# A nanobody against a DUF86 domain-containing protein

The surface covered here is mostly helical, edged by a short loop, and mixes hydrophobic side chains with charged ones. It belongs to a DUF86 domain-containing protein from the Microgenomates group, and the binder is a nanobody. All structures and binding effects below are inferred by computation, not observed in experiments.

Target sequence: MKKIPTPYLEDILKSIQLIEAYLEKIDKNKQIFEADTEKQDSIIRRLEIIGEATKRLRTDFTDQFANIPWRKMTGMRDVLIHDYDEVDLELVWNVVIDELPELKRSINKIIAADSSI

Starting nanobody: QVQLQESGGGLVQTGGSLRLSCKASGRTFIISKMAWSRQAPGKQREFVASIAWSTGNTYYSGSVKGRFTVSRDNAKETVYLQMNDLKPEDSAVYYCAALELFAILGFREDDIYWGRGTQVTVSS

Computed backbone of the complex, before any changes:
């Protein structure tokens, strides 16, 4: 069994935590998000970093945790950004509000299992 | 991969209550959320309620909020829908669904697993 790639998983968690901080600064308000290009760009950049960190994970590790959609995480940018760099803001919002909390919990479980006995 | 079996449907009077159950089996560790949807004859399937598997966070459609409660029993791999104060417009086939994490991104059609449904009929 391969070692748990804790540094890459921590990079994913750090990016999620930064997104959470950005959302708190706008009171998790969708209308403010849709008008705030700086927050939009910051959040999208963190989502891209999540995808890049995921690409560094070996297949023998990701196969052990099939409940996490590693492939969707690596391909996420291409779904969120259309041709001519047009951002799907509705989908970005849904990902960060509805999906990232469950991802964060799943990643934390992996790290906790590695650090236990 | 995941199989879902609903139960608990039936005939009930207006104002009555029913409790639906949905038992998951197979590769249940891939489940991120469980949801209830319903479909009346000639209508499109509509969202009723959902519950996040690990957090327990719940969401309800406006038409059922305050009357329906979704809950889970992770040890039994079962989700429940408690339906109170039932109305004739609640009559439908109720479907259980299991959603993988990031199913909203839409990469694969099999990111959502559906049960066979259970009929709920609310008489006047």
């Amino acid at each position: 069994m391969k070692k748990i790639p804790t540094p890459y998983l921590e990079d994913i968690l750090k990016s999620i935590q930064l997104i959470e901080a950005y959302l708190e600064k706008i009171d998790k308000n969708k209308q403010i998000f849709e008008a705030d290009t700086e927050k939009q760009d910051s959040i999208i950049r963190r989502l891209e970093i999540i995808g890049e960190a995921t690409k560094r994970l070996r297949t023998d590790f990701t196969d052990q945790f099939a409940n996490i959609p590693w492939r969707k995480m690596t391909g996420m940018r291409d779904v969120l950004i259309h041709d001519y760099d047009e951002v799907d803001l509705e989908l970005v919002w849904n990902v960060v509000i509805d999906e990232l909390p469950e991802l964060k919990r799943s990643i934390n479980k992996i790290i906790a299992a590695d650090s236990s006995i | 991969q995941v199989q879902l079996q609903e139960s608990g449907g039936g005939l009930v009077q207006t104002g009555g209550s029913l409790r639906l159950s949905c038992k998951a089996s197979g590769r249940t560790f891939i489940i991120s959320k469980m949801a209830w949807s319903r479909q009346a004859p000639g209508k499109q399937r509509e969202f009723v309620a959902s519950i996040a598997w690990s957090t327990g966070n719940t969401y309800y459609s406006g038409s059922v909020k305050g009357r329906f409660t979704v809950s889970r029993d992770n040890a039994k791999e079962t989700v429940y829908l408690q339906m109170n104060d039932l109305k004739p417009e609640d009559s439908a086939v109720y479907y259980c669904a299991a959603l993988e994490l990031f199913a909203i991104l839409g990469f694969r059609e099999d990111d959502i697993y559906w049960g066979r449904g259970t009929q709920v009929t609310v008489s006047s």

Residues are numbered sequentially along each chain, without an antibody numbering scheme. At the start, the nanobody's CDR1 loop reaches target Asn67 and Glu99, CDR2 reaches target Glu102, and CDR3 lies across the helices. Each step mutates the working design, meaning the best nanobody so far, and is compared with it.

## CDR1 and the target's loop

Step 1. In CDR1, Ile30 rests against target Asn67, while Ile31 has no lasting contact. What does Ile30→Ser + Ile31→Lys do?

Prediction: The modelled interface improves, and this becomes the working design. Ser30 hydrogen-bonds to target Asn67, including its backbone, and to target Ser106; Lys31 only grazes target Glu102. Nanobody Ser32, Ala52 and Thr55 gain contacts, while Phe29 and Phe107 lose some. A small hydroxyl plausibly suits this polar edge better than a hydrocarbon, though the two mutations are not separated.

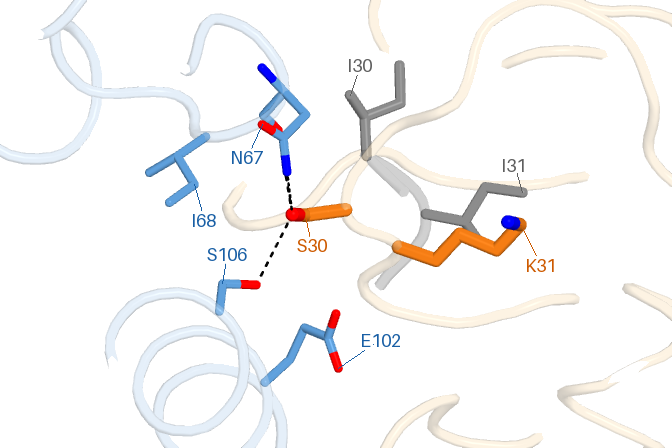
Ile30→Ser + Ile31→Lys near target Asn67, Ile68, Glu102 and Ser106, with the old binder laid onto the new pose, old side chains gray, new ones orange and target residues blue. These views use one predicted model apiece and draw its polar contacts as dashes; some don't hold up in repeat predictions, and the text doesn't count them.

## CDR3 on the helices, and its flanking loops

Step 2. Thr55 in CDR2 touches target Pro101, and Leu105 in CDR3 lies against target Lys72, Met76, Val79, Leu91 and Val95. How does Thr55→His + Leu105→Ile fare?

Prediction: The variant is predicted to bind far worse, with no reliable placement on the target, and is dropped. Isoleucine branches closer to the backbone than leucine and may fit this hydrophobic patch poorly, but the larger histidine could equally be responsible.

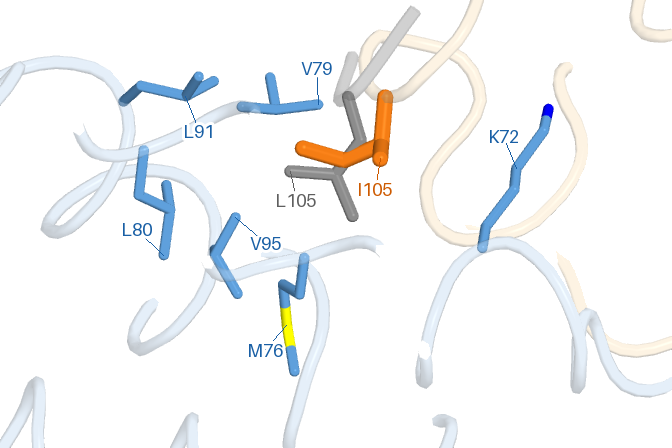
Leu105→Ile with target Lys72, Met76, Val79, Leu80, Leu91 and Val95.

Step 3. Leu101 in CDR3 contacts target Pro69, Glu99, Glu102 and Leu103, and Leu105 occupies the patch around target Met76. What follows from Leu101→Gly + Leu105→Phe?

Prediction: The modelled interface deteriorates sharply, leaving the binding mode uncertain, and neither mutation is kept. Glycine removes a well-surrounded side chain, while phenylalanine may crowd the patch.

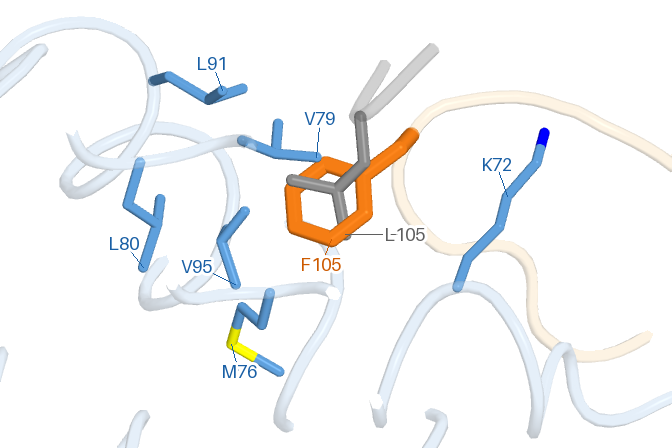
Leu105→Phe beside target Lys72, Met76, Val79, Leu80, Leu91 and Val95.

Step 4. Ser30 hydrogen-bonds to target Asn67 and Ser106, Tyr59 in CDR2 leans on and hydrogen-bonds to target Asp98, and Leu105 sits on its hydrophobic patch. What about Ser30→Thr + Tyr59→Lys + Leu105→Arg?

Prediction: The set is predicted to destabilize the complex greatly and is discarded. No trustworthy arrangement emerges. Arginine would put a charge among hydrophobic residues and near target Lys72, a likely cost, although the other mutations may contribute.

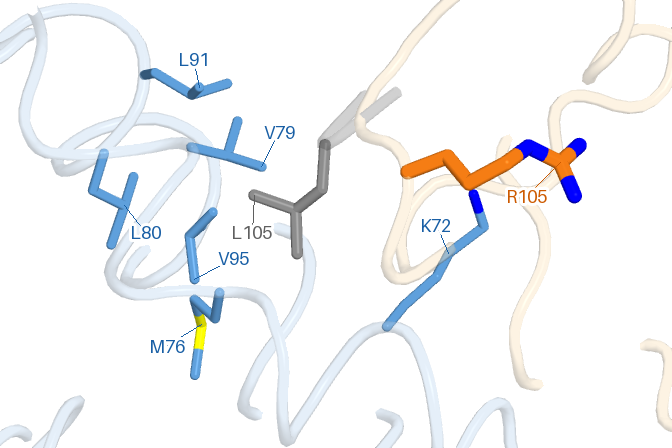
Leu105→Arg, laid onto the earlier design's pose, with target Lys72, Met76, Val79, Leu80, Leu91 and Val95.

Step 5. In CDR3, Phe102 nestles among target Pro69, Lys72, Met73, Glu99, Leu100 and Leu103, its backbone hydrogen-bonded to that glutamate. Ile104 touches target Leu91, Asn94, Val95 and Glu99. What is the effect of Phe102→Asp + Ile104→Tyr?

Prediction: This variant is predicted to bind much more weakly, cannot be positioned with confidence, and is set aside. Aspartate would replace an enclosed ring with a negative charge near target Glu99, and tyrosine's bulk may add to the cost.

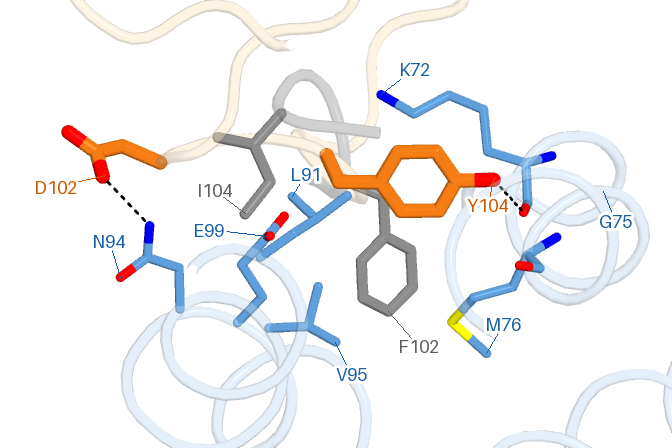
Phe102→Asp + Ile104→Tyr with target Lys72, Gly75, Met76, Leu91, Asn94, Val95 and Glu99.

Step 6. Phe29 in CDR1 brushes target Asn67, Thr55 meets target Pro101, and Asp111 in CDR3 forms a salt bridge with target Lys72. How does Phe29→Leu + Thr55→Val + Asp111→Glu compare?

Prediction: The modelled interface deteriorates severely, its geometry left in doubt, so the working design stands. Valine lacks threonine's hydroxyl and glutamate lengthens the acidic side chain, but the contacts do not explain so large a loss.

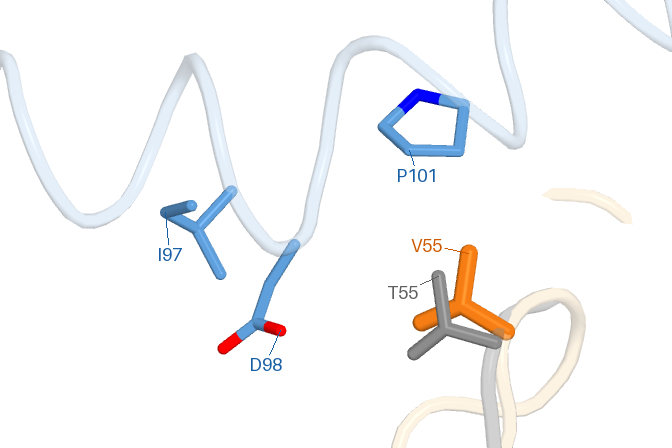
Thr55→Val, laid onto the earlier design's pose, near target Ile97, Asp98 and Pro101.

Step 7. Phe102 fills the pocket between target Pro69, Met73 and Leu103, whereas Arg108 in CDR3 just reaches target Lys72. What happens with Phe102→Val + Arg108→Lys?

Prediction: The pair is predicted to bind far worse and is rejected, with no dependable model of the complex. Lysine preserves the charge at a marginal contact, so suspicion falls on valine, which probably cannot fill the ring's space.

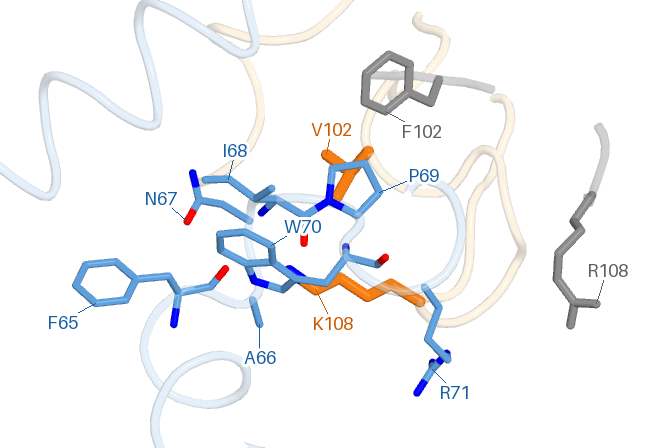
Phe102→Val + Arg108→Lys, laid onto the earlier design's pose, with target residues Phe65 through Arg71.

Step 8. Lys31 skims target Glu102, Ile104 lies against target Leu91, Asn94, Val95 and Glu99, and Phe107 in CDR3 now has no stable contact. Where does Lys31→Ile + Ile104→Ser + Phe107→Leu lead?

Prediction: The variant is predicted to bind more tightly and becomes the working design. Ser104 hydrogen-bonds to target Asn94 and Glu99, Leu107 settles against target Lys72, and the restored Ile31 still only skims target Glu102. Nanobody Lys33 and the Phe102 backbone gain hydrogen bonds, while Ser30 and Gly106 lose some. Serine seems to satisfy polar groups that isoleucine merely covered, but the credit belongs to the set.

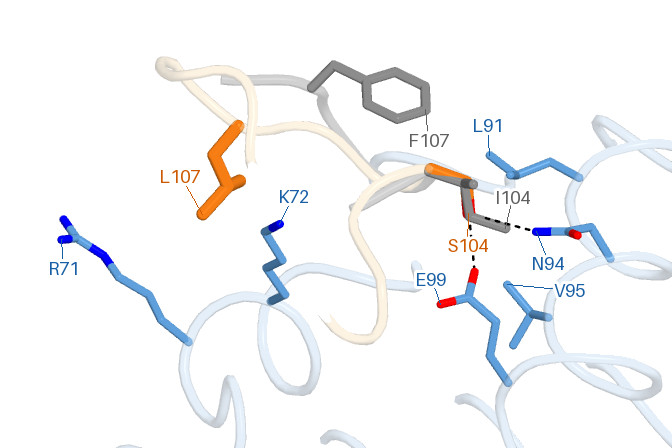
Ile104→Ser + Phe107→Leu with target Arg71, Lys72, Leu91, Asn94, Val95 and Glu99.

## The polar rim and the core beside it

Step 9. Ser30 hydrogen-bonds to target Asn67 and Ser106, Tyr59 to target Asp98, and Ser104 to target Asn94 and Glu99. What does Ser30→Gly + Tyr59→Val + Ser104→Tyr bring?

Prediction: It is predicted to bind worse and is not carried forward. Gly30 uses its backbone to bond to target Glu102 and Ser106, Val59 loses hold of the target, and Tyr104 makes only glancing contact. Nanobody Arg27 gains a salt bridge with target Glu102 but also approaches the like charge of target Arg105. The new contacts apparently fail to repay the lost side-chain hydrogen bonds.

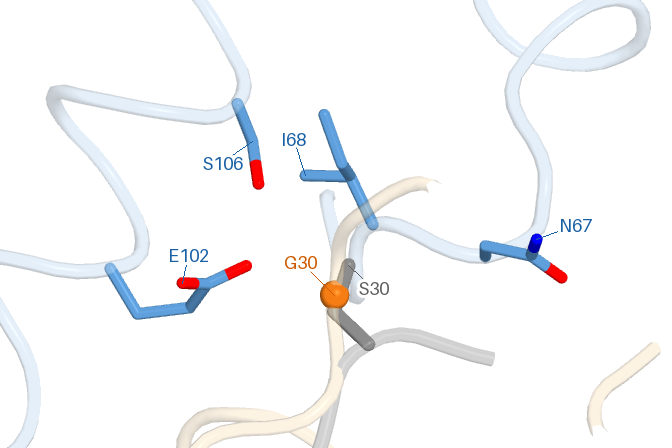
Ser30→Gly near target Asn67, Ile68, Glu102 and Ser106.

Step 10. With Tyr59 bonded to target Asp98 and Ser104 to target Asn94 and Glu99, how does Tyr59→Thr + Ser104→Asp perform?

Prediction: The modelled interface deteriorates greatly, and the pair is dropped. Thr59 makes no lasting contact, and Asp104 sits close to the like charge of target Glu99. Nanobody Lys33, Ser54 and Thr55 also lose contacts. Repulsion probably compounds the loss of tyrosine's reach.

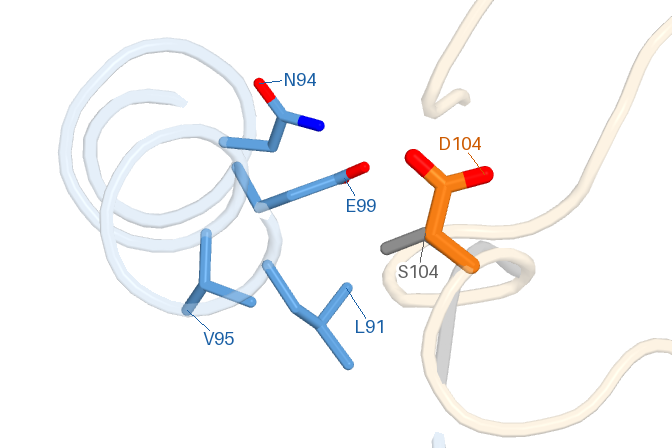
Ser104→Asp with target Leu91, Asn94, Val95 and Glu99.

Step 11. Ser30 touches target Glu102 alongside its hydrogen bonds, and Leu101 lies among target Pro69, Glu99, Glu102 and Leu103. What comes of Ser30→Glu + Leu101→Phe?

Prediction: These mutations are predicted to destabilize the complex severely and are discarded. The nanobody's placement becomes uncertain. Glutamate may be repelled by target Glu102, and phenylalanine may be too large for leucine's space.

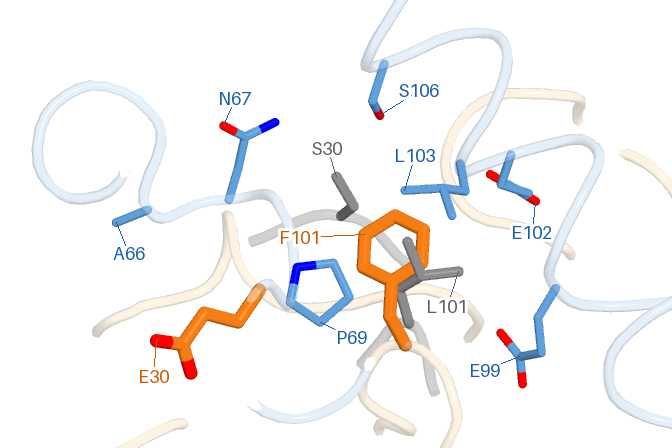
Ser30→Glu + Leu101→Phe with target Ala66, Asn67, Pro69, Glu99, Glu102, Leu103 and Ser106.

Step 12. Thr28 in CDR1 grazes target Asn67, Phe102 occupies its pocket, and Ser104 bonds to target Asn94 and Glu99. What results from Thr28→Ile + Phe102→Met + Ser104→Thr?

Prediction: The variant is predicted to bind far more weakly, with no convincing bound structure, and is not kept. Flexible methionine may be a poor substitute for a flat ring, or threonine's extra methyl may disturb the hydrogen bonds.

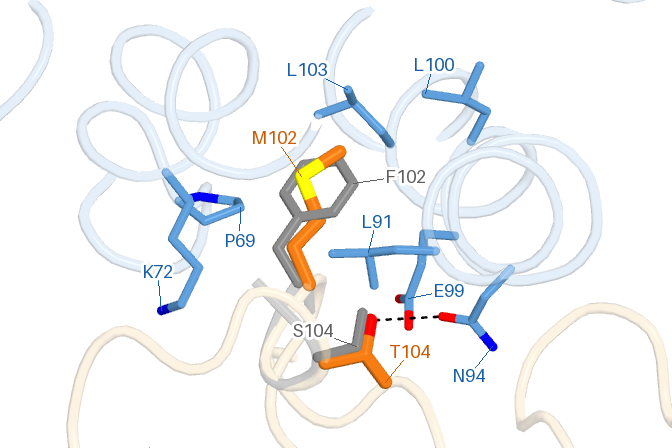
Phe102→Met + Ser104→Thr with target Pro69, Lys72, Leu91, Asn94, Glu99, Leu100 and Leu103.

Step 13. Asn57 in CDR2 hydrogen-bonds to target Asp98, and Leu107 rests on target Lys72. How does the complex respond to Asn57→Tyr + Leu107→Glu?

Prediction: The modelled interface deteriorates drastically, and the working design is unchanged. No reliable structure supports the salt bridge that glutamate might have made with the lysine. Losing leucine's nonpolar contact or asparagine's compact hydrogen bond could be the cause.

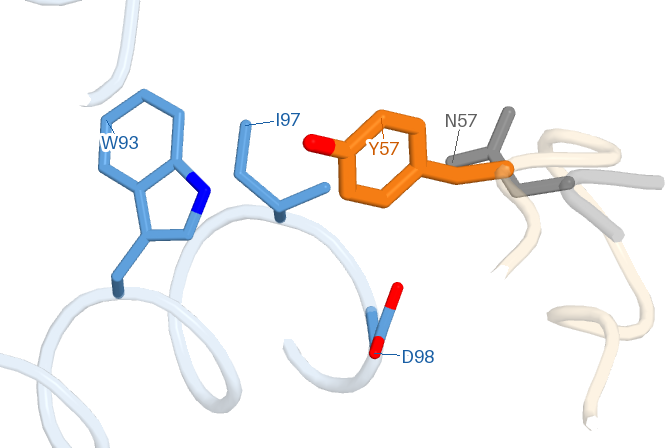
Asn57→Tyr near target Trp93, Ile97 and Asp98.

Step 14. Leu101 sits beside target Pro69 and Leu103, Ser104 bonds to target Asn94 and Glu99, and Leu107 touches target Lys72. What does Leu101→Tyr + Ser104→Ala + Leu107→Phe yield?

Prediction: The set is predicted to bind much worse and is rejected, its position on the target unresolved. Earlier working designs accommodated Phe107, so the likelier causes are tyrosine's bulk and alanine's missing hydroxyl.

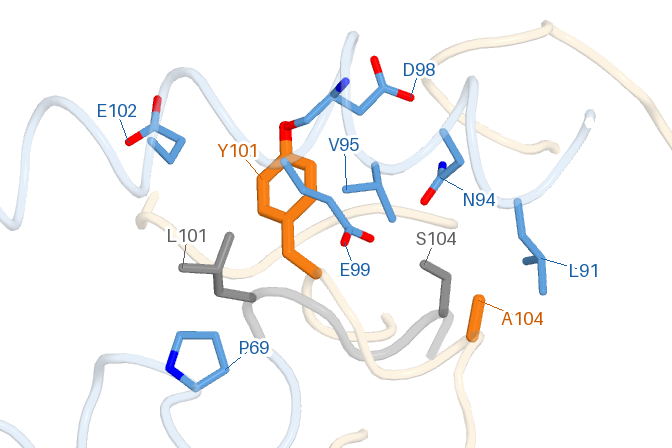
Leu101→Tyr + Ser104→Ala with target Pro69, Leu91, Asn94, Val95, Asp98, Glu99 and Glu102.

Step 15. Thr55 touches target Pro101, while Arg108 now has no persistent contact. What does Thr55→Ser + Arg108→Gly do?

Prediction: The pair is predicted to stabilize the complex and is kept. Ser55 hydrogen-bonds to target Asp98. Gly108 makes no steady contact, but its neighbor Leu107 now also reaches target Gly75 and Val79. Serine may orient its hydroxyl more easily, and glycine may let CDR3 settle; their shares are unknown.

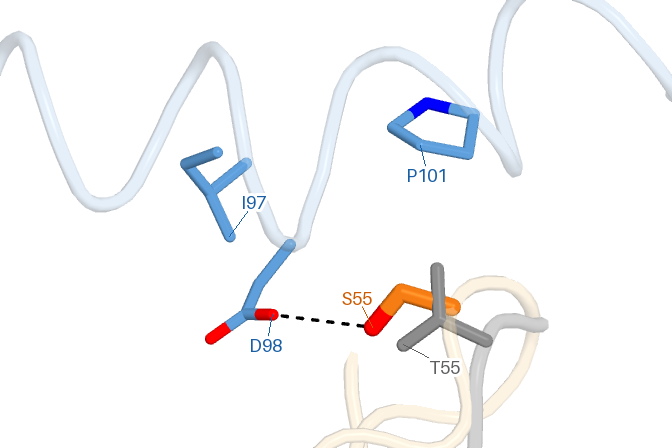
Thr55→Ser near target Ile97, Asp98 and Pro101.

## The whole interface

The best design is the one from step 15, predicted to bind far better than the start and modelled with confidence. It carries Ile30→Ser + Thr55→Ser + Ile104→Ser + Phe107→Leu + Arg108→Gly.

Final nanobody: QVQLQESGGGLVQTGGSLRLSCKASGRTFSISKMAWSRQAPGKQREFVASIAWSSGNTYYSGSVKGRFTVSRDNAKETVYLQMNDLKPEDSAVYYCAALELFASLGLGEDDIYWGRGTQVTVSS

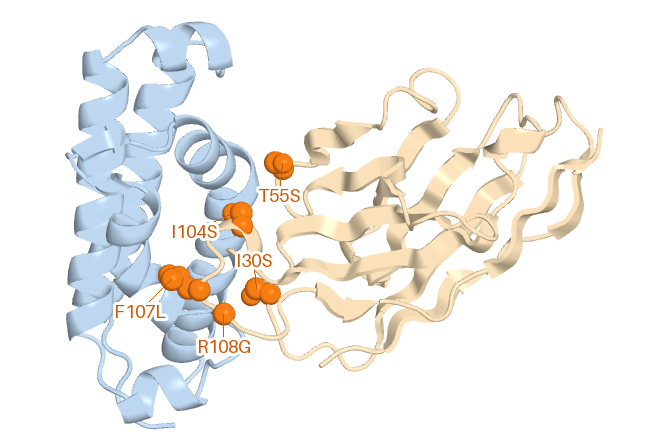
The final complex, with the target pale blue, the nanobody pale orange and side chains that differ from the start as orange spheres.

The predictions favor a closely fitted hydrophobic core in CDR3: Leu101 and Phe102 around target Pro69 and Leu103, and Leu105 on target Met76, Val79 and Leu91. Every variant altering these positions fares far worse, though each carries other mutations too. Beside this core, Leu107 and the Asp111 salt bridge engage target Lys72.

Around the rim, the predictions favor uncharged hydrogen-bonding side chains, mostly small ones: Ser30 for target Asn67 and Ser106, Ser104 for target Asn94 and Glu99, and Ser55, Asn57 and the longer Tyr59 for target Asp98. They weigh against resizing or charging the core residues, shortening Tyr59, and placing acids near target Glu99 or Glu102.